The site on this target, a ferritin-like domain-containing protein from Hymenobacter, poses a problem of mixed chemistry. Its helices expose small nonpolar side chains among acids, amides and lysine, so a binder has to cover the nonpolar surface without leaving polar groups buried and unpaired. The binder here is a nanobody (VHH). All structures and binding outcomes below are predicted, and none is measured.

Target sequence: MNQQALKDLIKTALSALQSGGEVGAKATADALKAATNPDLRAALNQDIEVAKDWTKRIEAAIAEVGGVPSQDNKIVEAHYEVSKETQKEAETETVRDLGIISSAQLSLLYWVASFGTLREYAEAAGYTQTAQAMQQSLHEAKQADEQYTAIAKSILATK

Starting nanobody sequence: QVQLVESGGGLVQAGGSLRLSCAASGFTSSILLSHWYRQAPGKEREWVAAIFLKFGMTHYADSVKGRFTISRDNAKNTVYLQMNSLKPEDTAVYYCNVLVEEGDDDAADYWGQGTQVTVSA

Predicted complex (target, then binder):
Amino acid sequence: MNQQALKDLIKTALSALQSGGEVGAKATADALKAATNPDLRAALNQDIEVAKDWTKRIEAAIAEVGGVPSQDNKIVEAHYEVSKETQKEAETETVRDLGIISSAQLSLLYWVASFGTLREYAEAAGYTQTAQAMQQSLHEAKQADEQYTAIAKSILATK
Amino acid sequence: QVQLVESGGGLVQAGGSLRLSCAASGFTSSILLSHWYRQAPGKEREWVAAIFLKFGMTHYADSVKGRFTISRDNAKNTVYLQMNSLKPEDTAVYYCNVLVEEGDDDAADYWGQGTQVTVSA
Repeated sequence: MNQQALKDLIKTALSALQSGGEVGAKATADALKAATNPDLRAALNQDIEVAKDWTKRIEAAIAEVGGVPSQDNKIVEAHYEVSKETQKEAETETVRDLGIISSAQLSLLYWVASFGTLREYAEAAGYTQTAQAMQQSLHEAKQADEQYTAIAKSILATK
Repeated sequence: QVQLVESGGGLVQAGGSLRLSCAASGFTSSILLSHWYRQAPGKEREWVAAIFLKFGMTHYADSVKGRFTISRDNAKNTVYLQMNSLKPEDTAVYYCNVLVEEGDDDAADYWGQGTQVTVSA
């Protein structure tokens, strides 16, 4: 295994998560301003608090690996842009809430994939603290995603 | 048919405690999400607390945070609301709500008939 190539991949991934975290925090704050369903508002507030933990873990991971290059996260930026368009086009508060949920779940699955692969790669590279941090963050992302599914079902069941 | 049986309401002095129960029966799959709502005379129904059954995650309205605790007993299909440090403003009819997943992607929302909680000064 080319150990330096693996470490470079990890650094690039961490840089993307750092940039994505900044964009994601803004997106979540904007979504909270527009959301009306109480379950959804509670879940978005929880995501804001959890994201602070993710930011700290990502910063610690960057320190463990010795720094990362600067990078824009085009994926999270695109998710944010689509979410804004969906919110603007929604004709009712209920449809807007459902669109926010869709955007939140798309974003969370990006984080699930990112945390999951980083956990495995960090473990293989000997970045033990990063691997543990990614495992914790992966668990949190999966829990949040399942909450949004239940909230969407609740909204759709209400007539 | 799904049935919700609420209990535990009553009259209590300010500072006191009550425990509400909501026993659910008559369904063939799982409860996904449970709520407590309340409605005081002349006011809109207010979301009070939620519990997501799969992971046990809980959320509370700011007005009850730290005083109320929502919990579950999966073996009994029962959701509880422990209400401590009750205030006169907590006076309301309390409603249990459950979201039940039935079959593939079907989910249905069920409400109890409500239980009165009265907190005297």

Numbering runs sequentially along each chain, with no antibody scheme. Each variant is made from the baseline, the best design up to that point, and compared with it.

## Variant 1: positions 52 and 55

The CDR2 replacements p.Phe52Trp and p.Phe55Leu are computed to be strongly unfavorable. In the baseline, Phe52 rests against target Gln147, Ala150 and Ile151, and Phe55 against Gln143 and Glu146. Trp52 keeps Gln147 but turns to Ala42, Ala43 and Gln46, hydrogen bonding to Gln46 and the Ala42 backbone. Leu55 retains only Gln143. The nanobody shifts, and its framework Trp47 loses both target Pro38 and a hydrogen bond to Asp39. The new contacts apparently do not repay this displacement, and the starting design remains the baseline.

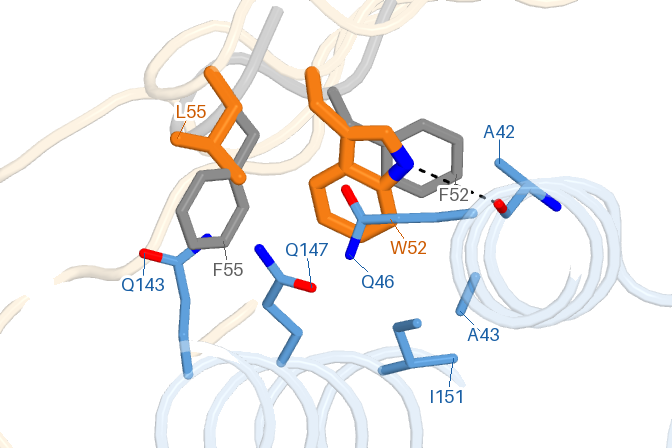
Replacements p.Phe52Trp and p.Phe55Leu near target Ala42, Gln46 and Gln143, with the old binder laid onto the new pose (old side chains gray, new orange, target blue). Each close-up shows one of several predicted models, with close polar atoms joined by dashes; only those that persist from model to model count as bonds in the text.

## Variant 2: positions 33, 50, 52 and 59

With p.Leu33Lys, p.Ala50Tyr, p.Phe52Leu and p.His59Leu, the nanobody is far less likely to bind, by the model. No reliable complex emerges, so only the old contacts offer clues. Binder His59 lies against target Ala42 and Gln46 and hydrogen bonds to Gln147, a bond leucine's side chain cannot make. Tyrosine may also be too large where binder Ala50 grazes target Asp39.

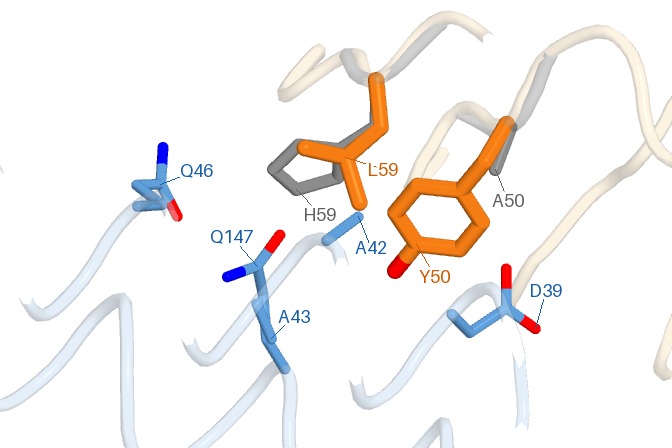
Replacements p.His59Leu and p.Ala50Tyr laid onto the earlier pose, near target Asp39, Gln46 and Gln147.

## Variant 3: positions 32, 52, 55 and 99

Combining p.Leu32Asn, p.Phe52Val, p.Phe55Asn and p.Leu99Met is computed to be highly unfavorable, and the binder's placement becomes uncertain. Both CDR2 phenyl rings go, probably leaving less of the target helix covered. Binder Leu32 formerly brushed target Lys153, and Leu99 met Lys153 and Ser154. No one replacement can be blamed.

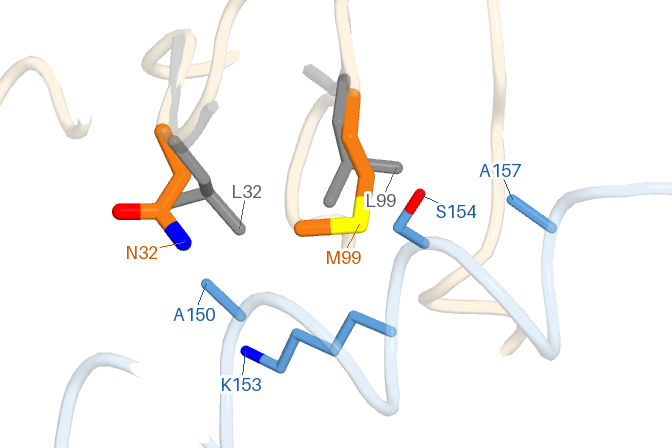
Replacements p.Leu99Met and p.Leu32Asn laid onto the earlier pose, near target Lys153 and Ser154.

## Variant 4: positions 54 and 57

The model makes binding much less likely after p.Lys54Arg and p.Met57Phe, and settles on no clear arrangement. Binder Lys54 had a salt bridge with target Glu146, which arginine could in principle preserve. Met57 lay along target Gln143 and Gln147, where a rigid ring may fit less easily than a flexible chain, though the replacements are not tested apart.

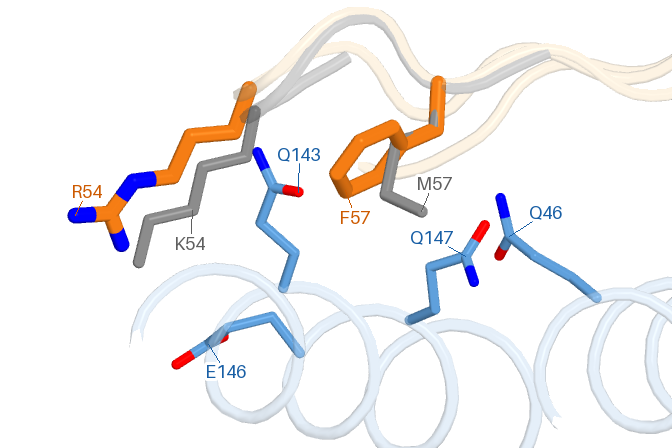
Replacements p.Met57Phe and p.Lys54Arg laid onto the earlier pose, near target Gln143, Glu146 and Gln147.

## Variant 5: positions 99 and 107

In CDR3, p.Leu99Tyr with p.Ala107Glu is computed to be very unfavorable. Both original side chains touch target Lys153, and both replacements are bigger and more polar. Glutamate might be expected to pair with that lysine, but binder Glu101 already does, and the loop is rich in acids. Crowding or repulsion is plausible, although no dependable structure is available to check.

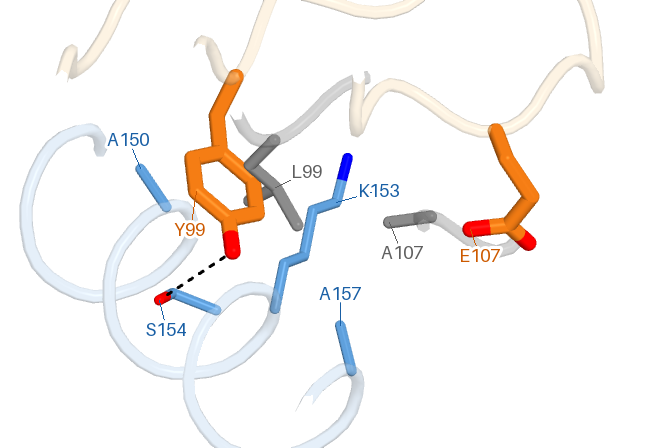
Replacements p.Leu99Tyr and p.Ala107Glu near target Lys153 and Ser154.

## Variant 6: positions 52, 59, 101 and 107

A nanobody carrying p.Phe52Trp, p.His59Tyr, p.Glu101Met and p.Ala107Pro is far less likely to bind, by the model, and cannot be positioned with confidence. Methionine removes the charge that paired with target Lys153, and proline constrains the loop nearby. The larger CDR2 rings may also crowd target Gln147.

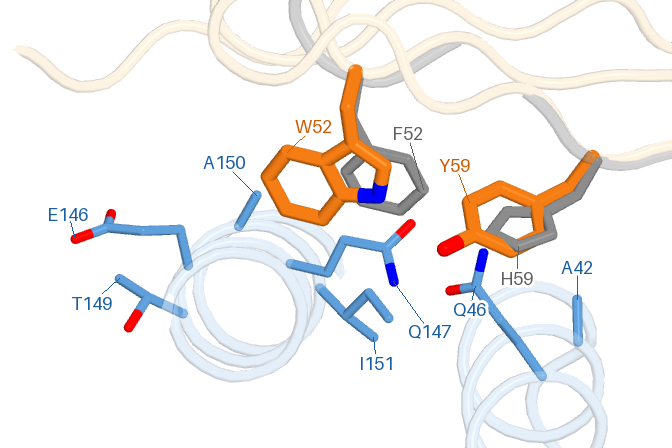
Replacements p.Phe52Trp and p.His59Tyr laid onto the earlier pose, near target Gln46, Gln147 and Ala150.

## Variant 7: positions 99 and 108

The pair p.Leu99Val and p.Ala108Arg is computed to be favorable. The shorter Val99 keeps target Ser154 and releases Lys153, against which binder Leu32 now settles. Arg108 only skims target Ala157, as alanine did, and the salt bridge from binder Lys54 to target Glu146 disappears. These contacts do not clearly explain the gain. Valine may fit better, or arginine may offset the loop's negative charge. Both carry forward in the new baseline.

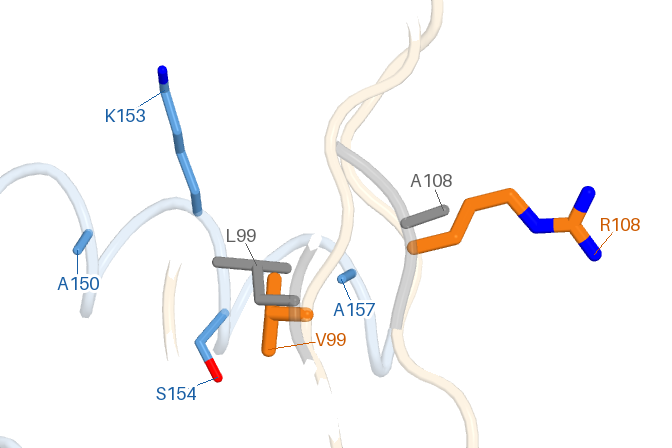
Replacements p.Leu99Val and p.Ala108Arg near target Lys153, Ser154 and Ala157.

## Variant 8: positions 33 and 104

Together, p.Leu33Ile and p.Asp104Pro are computed to be about neutral. Leu33 had only glancing contact with target Asp39, Ala150 and Ser154, whereas Ile33 sits against Ala150, a suitably nonpolar partner. Position 104 makes no lasting contact before or after. Binder Lys54 regains its salt bridge to target Glu146 without evident benefit, and the baseline stands.

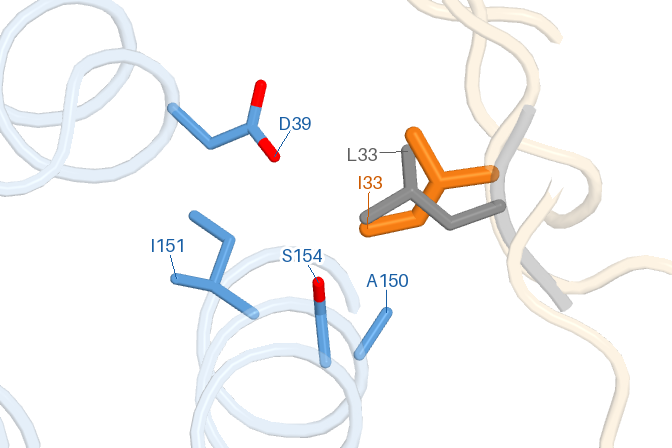
Replacement p.Leu33Ile near target Asp39, Ala150 and Ser154.

## Variant 9: positions 33, 57, 59 and 107

Binding becomes much less likely, by the model, with p.Leu33Glu, p.Met57Gly, p.His59Met and p.Ala107Tyr. The complex is too uncertain to read. Glycine removes the side chain covering target Gln143 and Gln147, and methionine gives up histidine's hydrogen bond to Gln147. Glu33 could also bring like charge close to target Asp39.

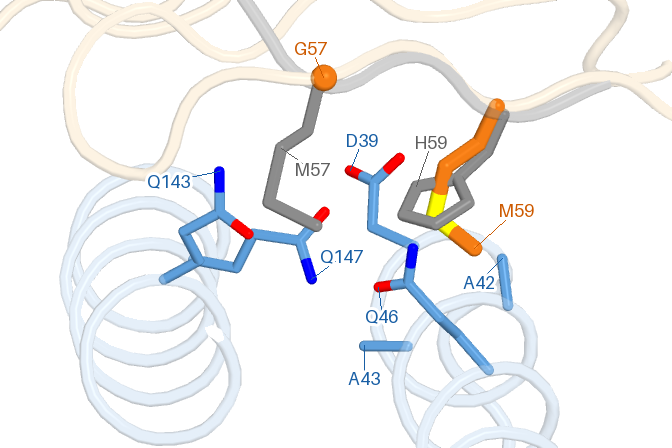
Replacements p.His59Met and p.Met57Gly laid onto the earlier pose, near target Gln46, Gln143 and Gln147.

## Variant 10: positions 33 and 105

Pairing p.Leu33Ile with p.Asp105Thr leaves binding about as likely as before, by the model. Ile33 again meets target Ala150, and the bridge between binder Lys54 and target Glu146 again returns. Neither residue at position 105 holds a steady contact. Isoleucine at 33 thus looks tolerated, but neither replacement is kept here.

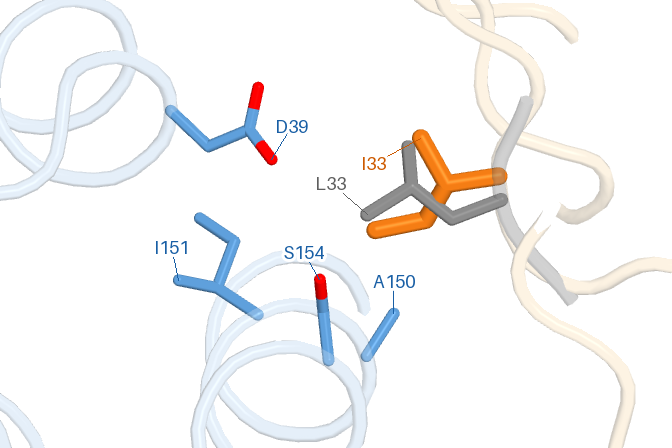
Replacement p.Leu33Ile beside target Ala150, Ile151 and Ser154.

## Variant 11: positions 35, 50, 55 and 107

The set p.His35Lys, p.Ala50Val, p.Phe55Met and p.Ala107Val is computed to be strongly unfavorable. Lys35 forms a salt bridge with target Asp39, in place of histidine's hydrogen bond and close fit. Val50 remains marginal to Asp39, Met55 keeps Glu146 but loses Gln143, and Val107 presses more firmly on Lys153 and Ala157. The lost ring contacts, or the cost of stripping water from lysine, may outweigh the additions. A new salt bridge does not guarantee a better prediction.

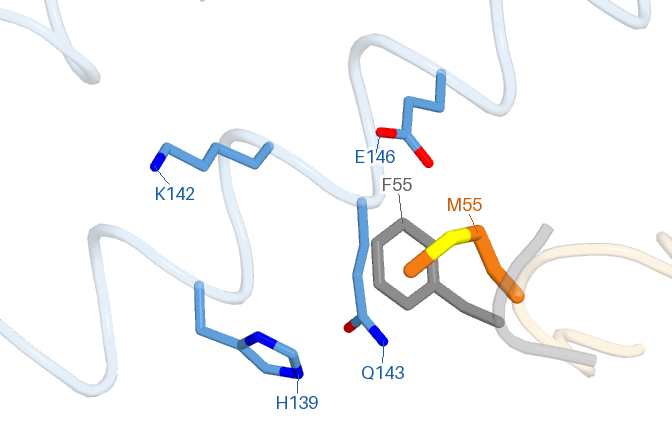
Replacement p.Phe55Met near target Gln143 and Glu146.

## Variant 12: positions 35 and 52

By the model, p.His35Asp with p.Phe52Met is far less likely to bind, and no trustworthy complex results. Aspartate puts an acid where histidine hydrogen bonded to target Asp39, so repulsion is a reasonable inference. Methionine also lacks the flat ring that covered target Ala150 and Ile151.

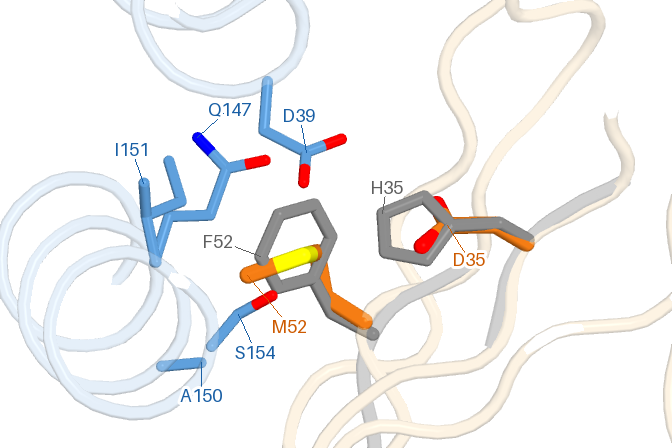
Replacements p.Phe52Met and p.His35Asp laid onto the earlier pose, near target Asp39, Ala150 and Ile151.

## Variant 13: positions 33, 103, 104 and 109

The combination of p.Leu33Ile, p.Gly103Ser, p.Asp104Pro and p.Asp109Val is computed to be favorable. Where Asp109 simply touched target Thr158, Val109 makes a backbone-to-backbone hydrogen bond with it and leans on Lys159. Binder Ala107 closes on target Ala157, and Ile33 meets Ala150. Pro104 grazes target Lys153, while Ser103, like glycine, has no steady partner.

Valine favors an extended backbone, which may help CDR3 align with the target's tail. Since Ile33 and Pro104 were neutral together earlier, Val109 is the likeliest contributor, although it is not separated from Ser103. All four enter the baseline.

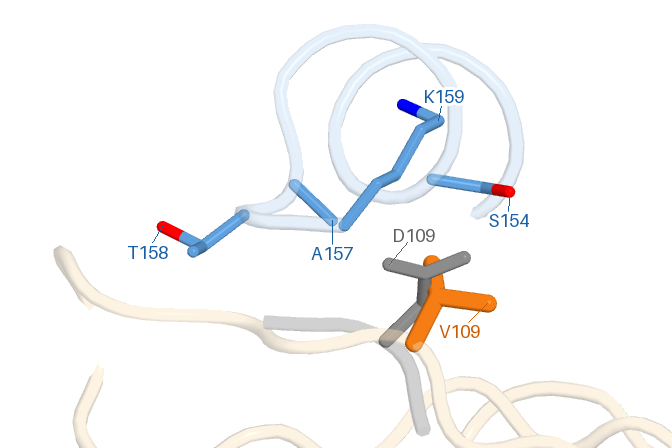
Replacement p.Asp109Val near target Ala157, Thr158 and Lys159.

## Variant 14: positions 35, 50, 108 and 109

Introducing p.His35Leu, p.Ala50Leu, p.Arg108Tyr and p.Val109Asp is computed to be highly unfavorable, with no well-defined placement. The leucines bring nonpolar bulk toward target Asp39 and remove its histidine partner. The CDR3 replacements alter the stretch lying along target Thr158 and Lys159. Earlier baselines accommodated Asp109, so that reversal alone seems unlikely to explain the loss.

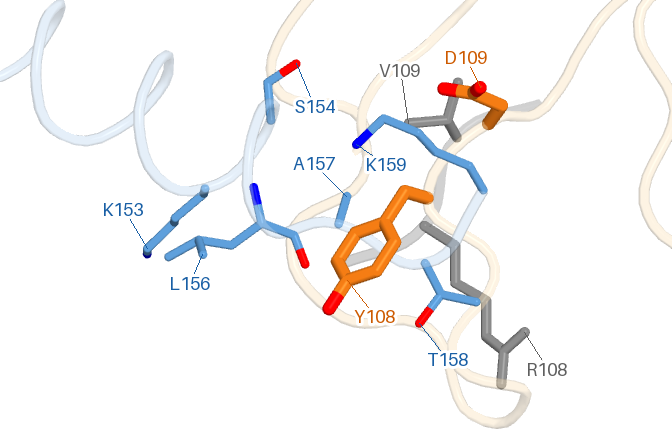
Replacements p.Val109Asp and p.Arg108Tyr laid onto the earlier pose, near target Thr158 and Lys159.

## Variant 15: positions 52 and 106

After p.Phe52Gln and p.Asp106Gln, the nanobody is much less likely to bind, by the model. Phe52 in this baseline spans target Asp39, Gln147, Ala150 and Ile151, but Gln52 holds only Ile151. Binder His59 loses its hydrogen bond to target Gln147, and Trp47 leaves Ala42, despite some new contacts elsewhere. Position 106 gives up just a faint touch on target Thr158, so losing the phenyl ring is the more probable cause. The baseline is unchanged.

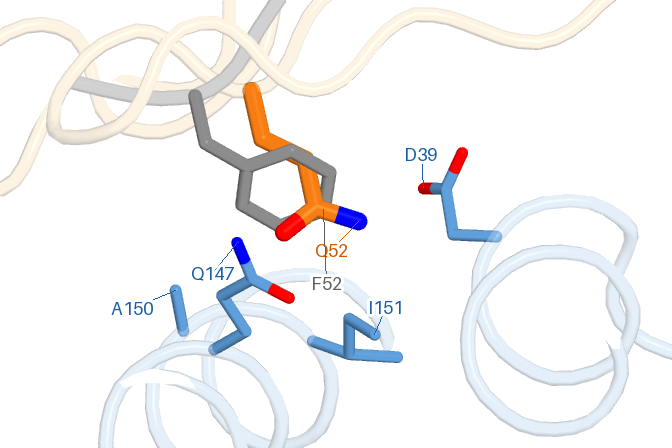
Replacement p.Phe52Gln near target Asp39, Gln147, Ala150 and Ile151.

## The resulting design

Variant 13 is the best design overall, carrying p.Leu33Ile, p.Leu99Val, p.Gly103Ser, p.Asp104Pro, p.Ala108Arg and p.Asp109Val. Its interface is predicted with confidence, and by the model it is far more likely to bind than the starting nanobody.

Final sequence: QVQLVESGGGLVQAGGSLRLSCAASGFTSSILISHWYRQAPGKEREWVAAIFLKFGMTHYADSVKGRFTISRDNAKNTVYLQMNSLKPEDTAVYYCNVVVEESPDDARVYWGQGTQVTVSA

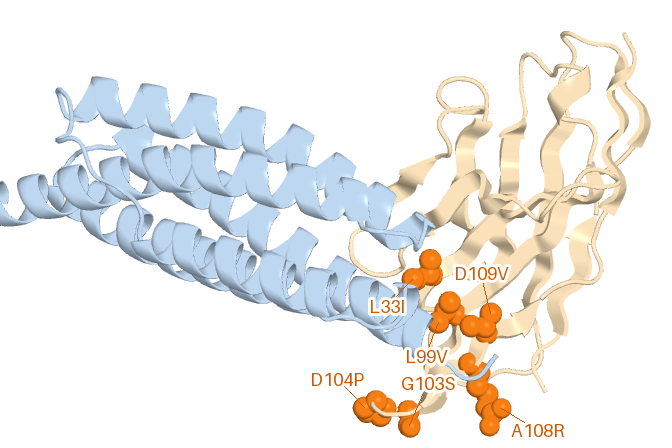
The whole final complex, with the target pale blue, the binder pale orange and side chains that differ from the start as orange spheres.

## What the target asks of a binder

The predictions favor keeping a core of rings and hydrogen-bonding side chains. Binder His35 and Trp47 bond to target Asp39, and His59 to Gln147. Phe52 covers target Ala150 and Ile151, while Phe55 and the flexible Met57 lie along the stretch from Gln143 to Gln147.

Toward the target's tail, they favor compact nonpolar residues: binder Val99 at Ser154, Ala107 at Ala157 and Val109 at Lys159. Target Thr158 pairs with the backbone of binder residues 107 and 109, with Arg108 alongside. Target Lys153 takes both a nonpolar neighbor, Leu32, and an acid, Glu101. Binder positions 103 to 105 appear permissive, and the Lys54 salt bridge dispensable.

The predictions argue against replacing Phe52, His35 or His59, placing an acid near target Asp39, or enlarging binder positions 50 and 107. Each such change came with other replacements, so these cautions are inferred from combinations.